# Side-chain swaps in a minibinder against a DUF1697 protein

The target was a bacterial DUF1697 domain-containing protein.

Target sequence: MATNTFIAFIRGINVSGCNKIKMTELQQLFIELDFKNVTTYIQSGNVVFRTNLEELDKIEQQIINGIKQTFGYLVQVIVLTKKSLETIYVSNPFLQDPNIDITKLHVTLLSNKPNENDIIPLNTLSKNEDTFIIIDKTIYLYCPNGYGKTPLNNNLFERKLKISATTRNWNTISKLVEISNL

Starting binder: SKEERKELFRLFMKAYKMIQKVMEIAAKKGNDELAQEMLKLQKELLKSSTIEENRKILEKAEKLYEKYKN

All structures and binding effects described here were predicted by computation, not measured.

## 1. Binder positions 12 and 17

Changing phenylalanine 12 to isoleucine and lysine 17 to glutamate was predicted to be strongly deleterious, so the starting design remained the parent. Phe12 had rested against target Pro93 and Ile133, while Lys17 grazed target Thr131. The mutant had no reliable bound structure, leaving either the lost ring or the reversed charge as a possible cause.

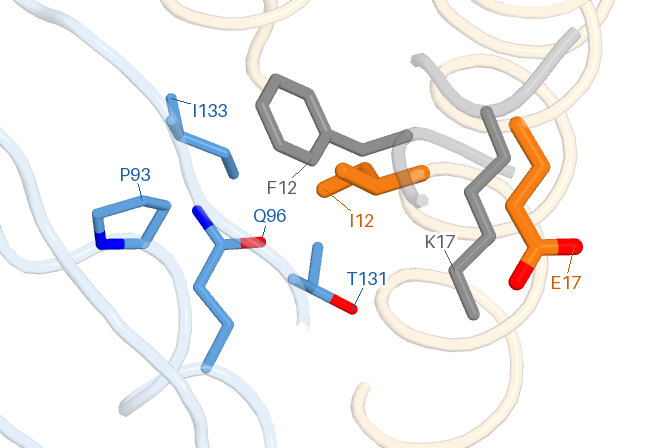
Phenylalanine 12 to isoleucine and lysine 17 to glutamate near target Pro93, Thr131 and Ile133, with old side chains gray, new ones orange and target residues blue. These views use one predicted model apiece and draw its polar contacts as dashes; the text follows the consensus of the predictions, so the two can differ.

## 2. Binder positions 16 and 46

The calculation strongly disfavored tyrosine 16 to phenylalanine with leucine 46 to phenylalanine. Tyr16 had lain on target Ile133 and hydrogen-bonded to the Ile134 backbone, and Leu46 had covered target Ile135. The swaps removed a hydroxyl and added bulk beside the same strand, and the binding mode became uncertain.

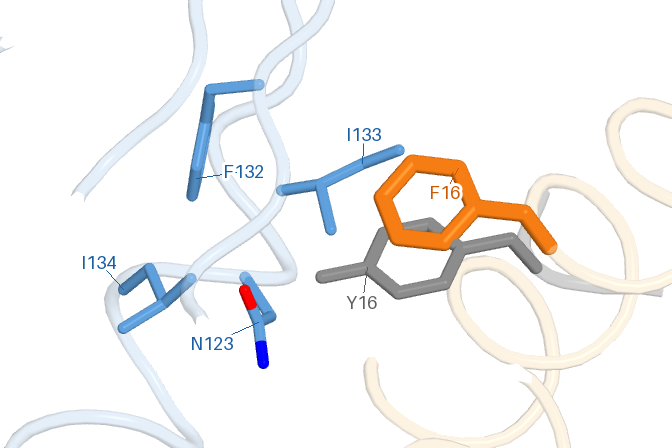
Tyrosine 16 to phenylalanine beside target Ile133 and Ile134.

## 3. Binder positions 16 and 62

Tyrosine 16 to phenylalanine, now paired with glutamate 62 to arginine, was expected to hurt greatly and gave no dependable complex. Glu62, on the third helix, had no lasting target contact. Suspicion therefore fell on this parent's hydrogen bond from Tyr16, although neither swap was tested alone.

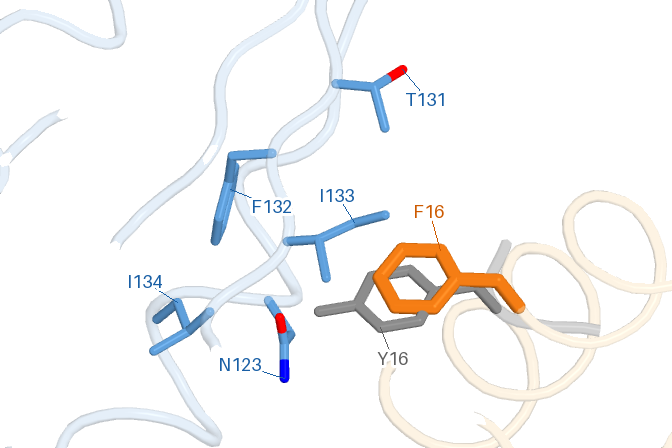
Tyrosine 16 to phenylalanine with target residues Thr131 through Ile134.

## 4. Binder positions 9 and 46

A mutant combining phenylalanine 9 to methionine and leucine 46 to histidine was heavily disfavored by the calculation and could not be placed reliably. Phe9 had nestled among target Pro93, Phe94, Gln96 and Asp97. Methionine lacked its flat face, while histidine brought polarity toward the hydrophobic target Ile135. Either could have mattered.

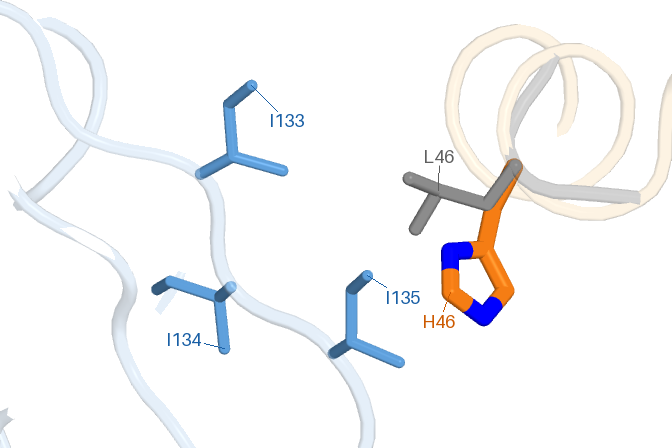
Leucine 46 to histidine near target Ile135, with the mutant overlaid on the parent's pose.

## 5. Binder position 46

Alone, leucine 46 to phenylalanine was predicted to be deleterious. The ring reached target Ile133 as well as Ile135, and binder Ala27 met target Ile120. However, binder Ala35 and Leu39 left Ile120, and binder Met23 left target Asn123. The extra bulk may have shifted the helices, improving local packing at the expense of distant contacts.

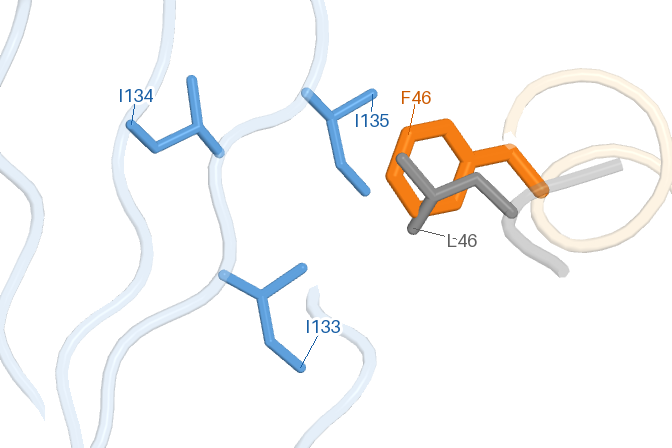
Leucine 46 to phenylalanine beside target Ile133 and Ile135.

## 6. Binder positions 6 and 9

Swapping lysine 6 to leucine and phenylalanine 9 to leucine was expected to hurt severely. Lys6 had leaned on target Pro98, next to the site holding Phe9. Both replacements were hydrophobic, yet no convincing complex emerged, suggesting that shape or reach mattered here too.

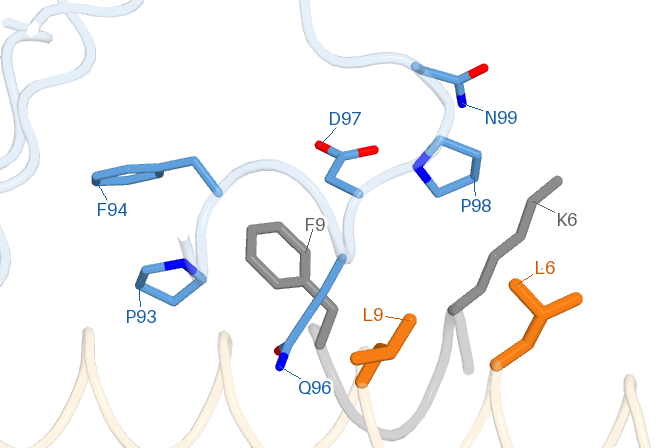
Lysine 6 to leucine and phenylalanine 9 to leucine near target Pro93, Phe94 and Pro98.

## 7. Binder position 5

Arginine 5 to tyrosine was predicted to be highly deleterious. Arg5 had only brushed target Gln96, yet exchanging its flexible, charged chain for a ring left the binder without a settled placement. That faint contact did not explain so large an effect.

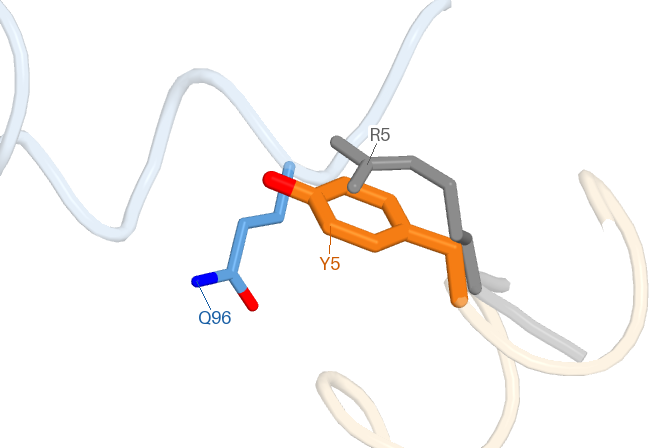
Arginine 5 to tyrosine near target Gln96.

## 8. Binder position 23

The calculation disfavored methionine 23 to leucine. The side chain moved from target Asn123 to Ile120, while binder Ala35 lost touch with Ile120. The hydrogen bonds from binder Tyr16 to target Ile134 and from binder Gln42 to Asn123 also disappeared. Leucine's particular shape may have disturbed how the neighboring residues sat.

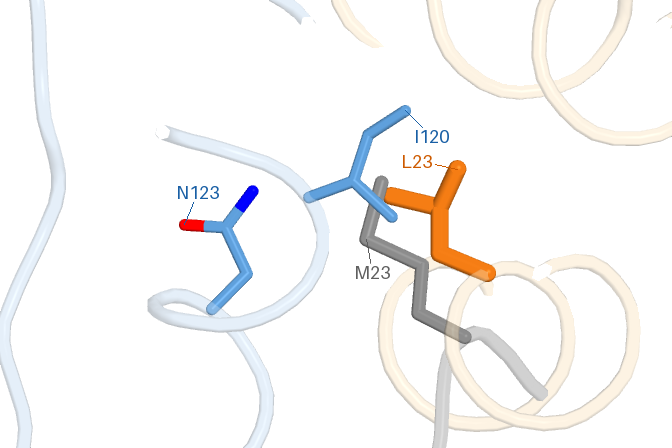
Methionine 23 to leucine between target Ile120 and Asn123.

## 9. Binder positions 12 and 43

Phenylalanine 12 to tryptophan with lysine 43 to histidine was expected to hurt substantially, and the structure was too uncertain to interpret. Tryptophan may have crowded target Pro93 and Ile133. Histidine, shorter and mostly uncharged, was also a poor substitute for Lys43 in its salt bridge with target Glu116.

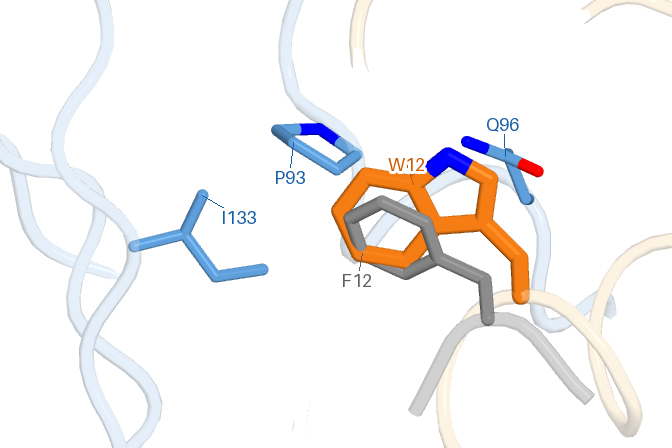
Phenylalanine 12 to tryptophan near target Pro93 and Ile133.

## 10. Binder positions 9 and 24

The pairing of phenylalanine 9 to leucine and glutamate 24 to aspartate was strongly disfavored by the calculation, with no trustworthy complex. Aspartate shortened a side chain that had reached target Thr124. Every mutant lacking Phe9 had fared badly, which implicated its ring, but each carried another swap.

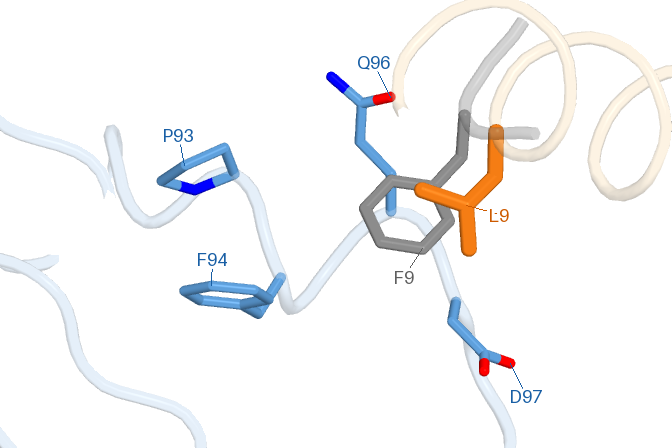
Phenylalanine 9 to leucine among target Pro93, Phe94, Gln96 and Asp97.

## 11. Binder position 5

Arginine 5 to threonine was predicted to be deleterious, though less so than tyrosine. Threonine grazed target Gln96 just as arginine had, so the contacts offered no explanation. Both replacements gave up positive charge and some helix-forming tendency, either of which might have contributed.

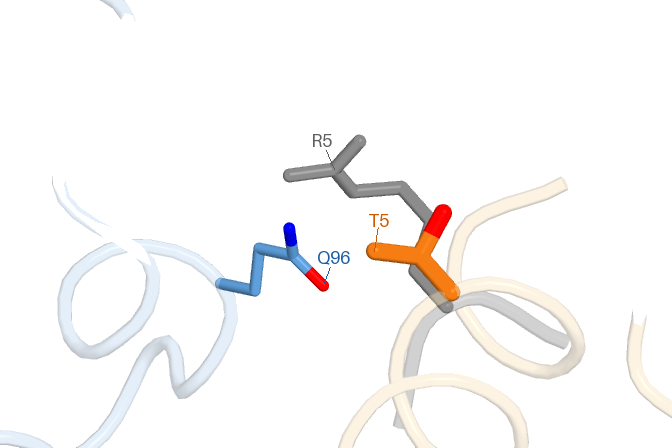
Arginine 5 to threonine near target Gln96.

## 12. Binder positions 17 and 42

Lysine 17 to leucine together with glutamine 42 to asparagine was expected to hurt badly, and no clear binding mode remained. Gln42 had hydrogen-bonded to target Asn123, which a shorter amide might not reach. Leucine also removed the charge near target Thr131. The parent was still the starting design.

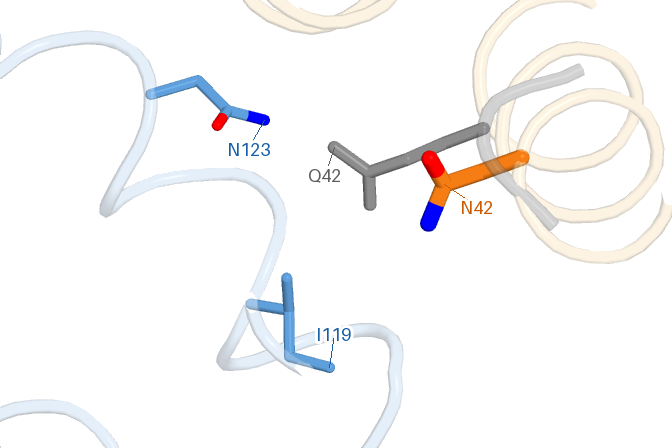
Glutamine 42 to asparagine near target Ile119 and Asn123.

## 13. Binder position 27

Alanine 27 to valine was predicted to be beneficial, and this mutant became the parent. Alanine, on the first helix, had scarcely reached target Thr124, whereas valine packed against it. The added methyl groups probably filled a small gap without displacing other contacts.

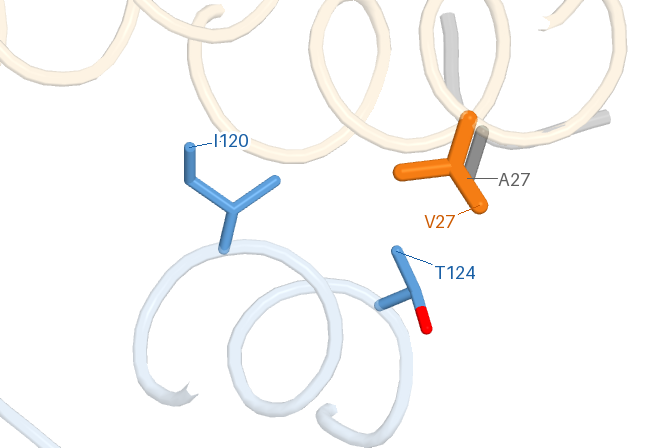
Alanine 27 to valine near target Ile120 and Thr124.

## 14. Binder positions 36 and 54

The calculation favored glutamine 36 to histidine with asparagine 54 to tyrosine, and both were carried forward. Gln36 had hydrogen-bonded to target Asn117 in the starting design but only skimmed the surface in this parent. His36 made that bond and lay against target Ile120, suiting a ring with both polar atoms and a flat face.

Tyr54 brushed target Gln96, where Asn54 had made no steady contact, and binder Arg5 settled onto target Pro98. The credit could not be divided between the swaps.

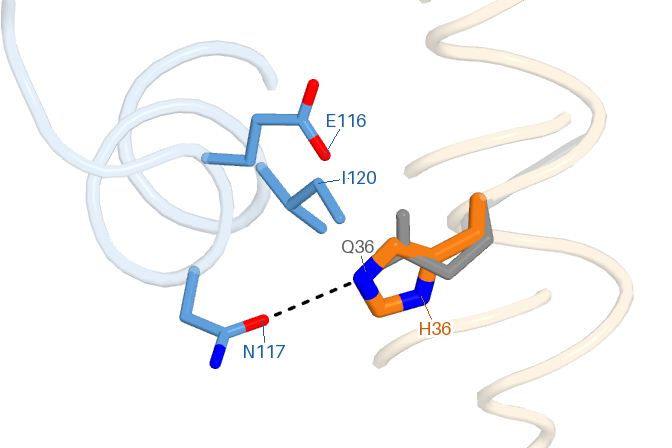
Glutamine 36 to histidine near target Glu116, Asn117 and Ile120.

## 15. Binder positions 16 and 35

Tyrosine 16 to phenylalanine with alanine 35 to glycine was expected to help, and the pair entered the parent. Phe16 stayed on target Ile133, while Gly35 largely gave up target Ile120. Binder Leu46 gained Ile133 and binder Tyr54 hydrogen-bonded to target Gln96, although binder Gln20 stopped packing against target Asn123.

Unlike in mutants 2 and 3, the parent's Tyr16 already lacked its bond to target Ile134, so losing the hydroxyl may have cost little. The accompanying swap also differed, so this remained an inference.

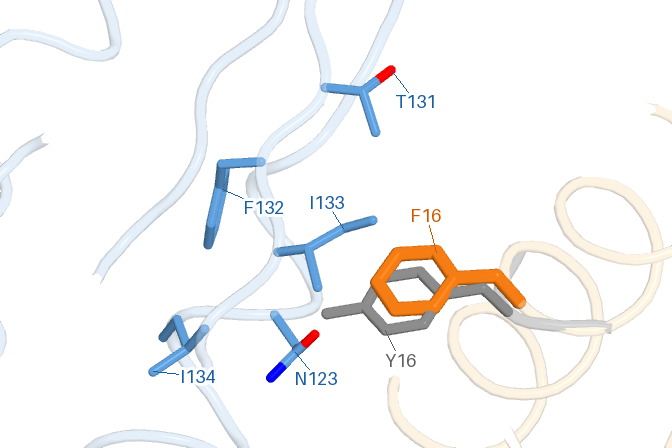
Tyrosine 16 to phenylalanine near target Asn123, Ile133 and Ile134.

## 16. Binder positions 23 and 60

Methionine 23 to threonine with lysine 60 to glutamate was predicted to be beneficial, and both were kept. Thr23 packed against target Ile120 and Thr124 instead of Asn123. Binder Met13 and Phe16 gained target Thr131, and Phe16 also reached target Ser126.

Threonine, smaller than methionine or leucine, may have let the first helix sit closer. Position 60 had no steady target contact with either side chain, but an effect of its charge reversal could not be excluded.

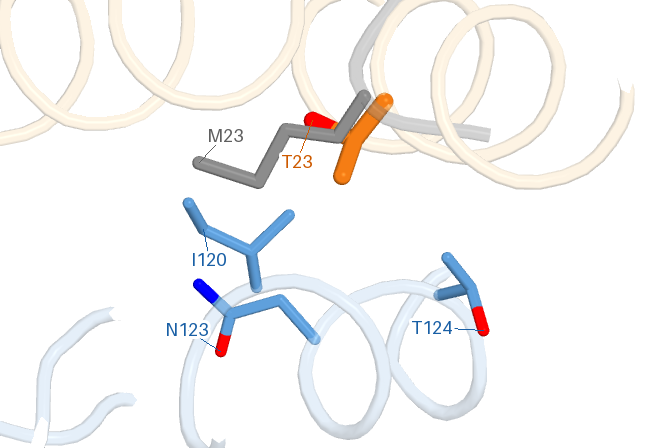
Methionine 23 to threonine near target Ile120, Asn123 and Thr124.

## The resulting design

Mutant 16 was the best overall, strongly favored over the start by the calculation and with a confidently predicted interface. It carried Phe16, Thr23, Val27, Gly35, His36, Tyr54 and Glu60.

Final binder: SKEERKELFRLFMKAFKMIQKVTEIAVKKGNDELGHEMLKLQKELLKSSTIEEYRKILEEAEKLYEKYKN

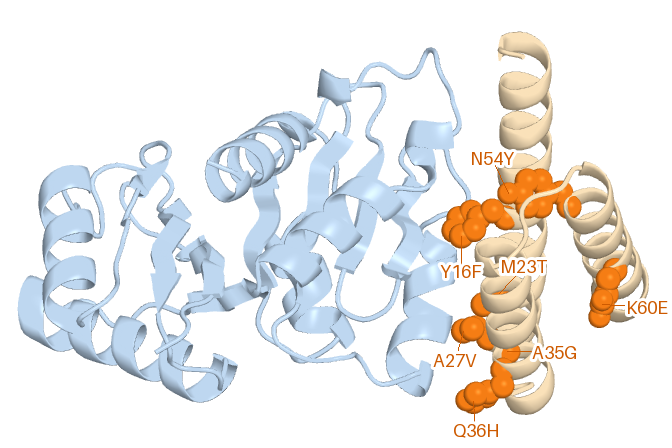
The final complex, with the target pale blue, the binder pale orange and side chains differing from the start as orange spheres.

## What the predictions favored

The predictions favored phenylalanines at binder positions 9, 12 and 16, with Met13 and Leu46, covering the hydrophobic surface formed by target Pro93, Phe94, Ile133 and Ile135. Along the target helix bearing Ile120, they favored compact side chains: binder Thr23 and Val27, the latter ending up against target Pro121.

Polar residues completed the modelled interface. Binder His36, Gln42 and Tyr54 hydrogen-bonded to target Asn117, Asn123 and Gln96, respectively. Binder Lys43 and Glu24 formed salt bridges with target Glu116 and Lys127. Binder Lys17 bonded to target Thr131 and the backbone of Ser126 and Asn128, while binder Arg5 and Lys6 rested on target Pro98.

The clearest swaps to avoid were tyrosine or threonine at binder position 5, leucine at 23 and phenylalanine at 46, each disfavored alone. Replacing binder Phe9, Phe12, Lys17, Glu24, Gln42 or Lys43 was disfavored too, but was tested only in pairs. Removing the hydroxyl at binder position 16 was favored only in a parent where it no longer made a hydrogen bond.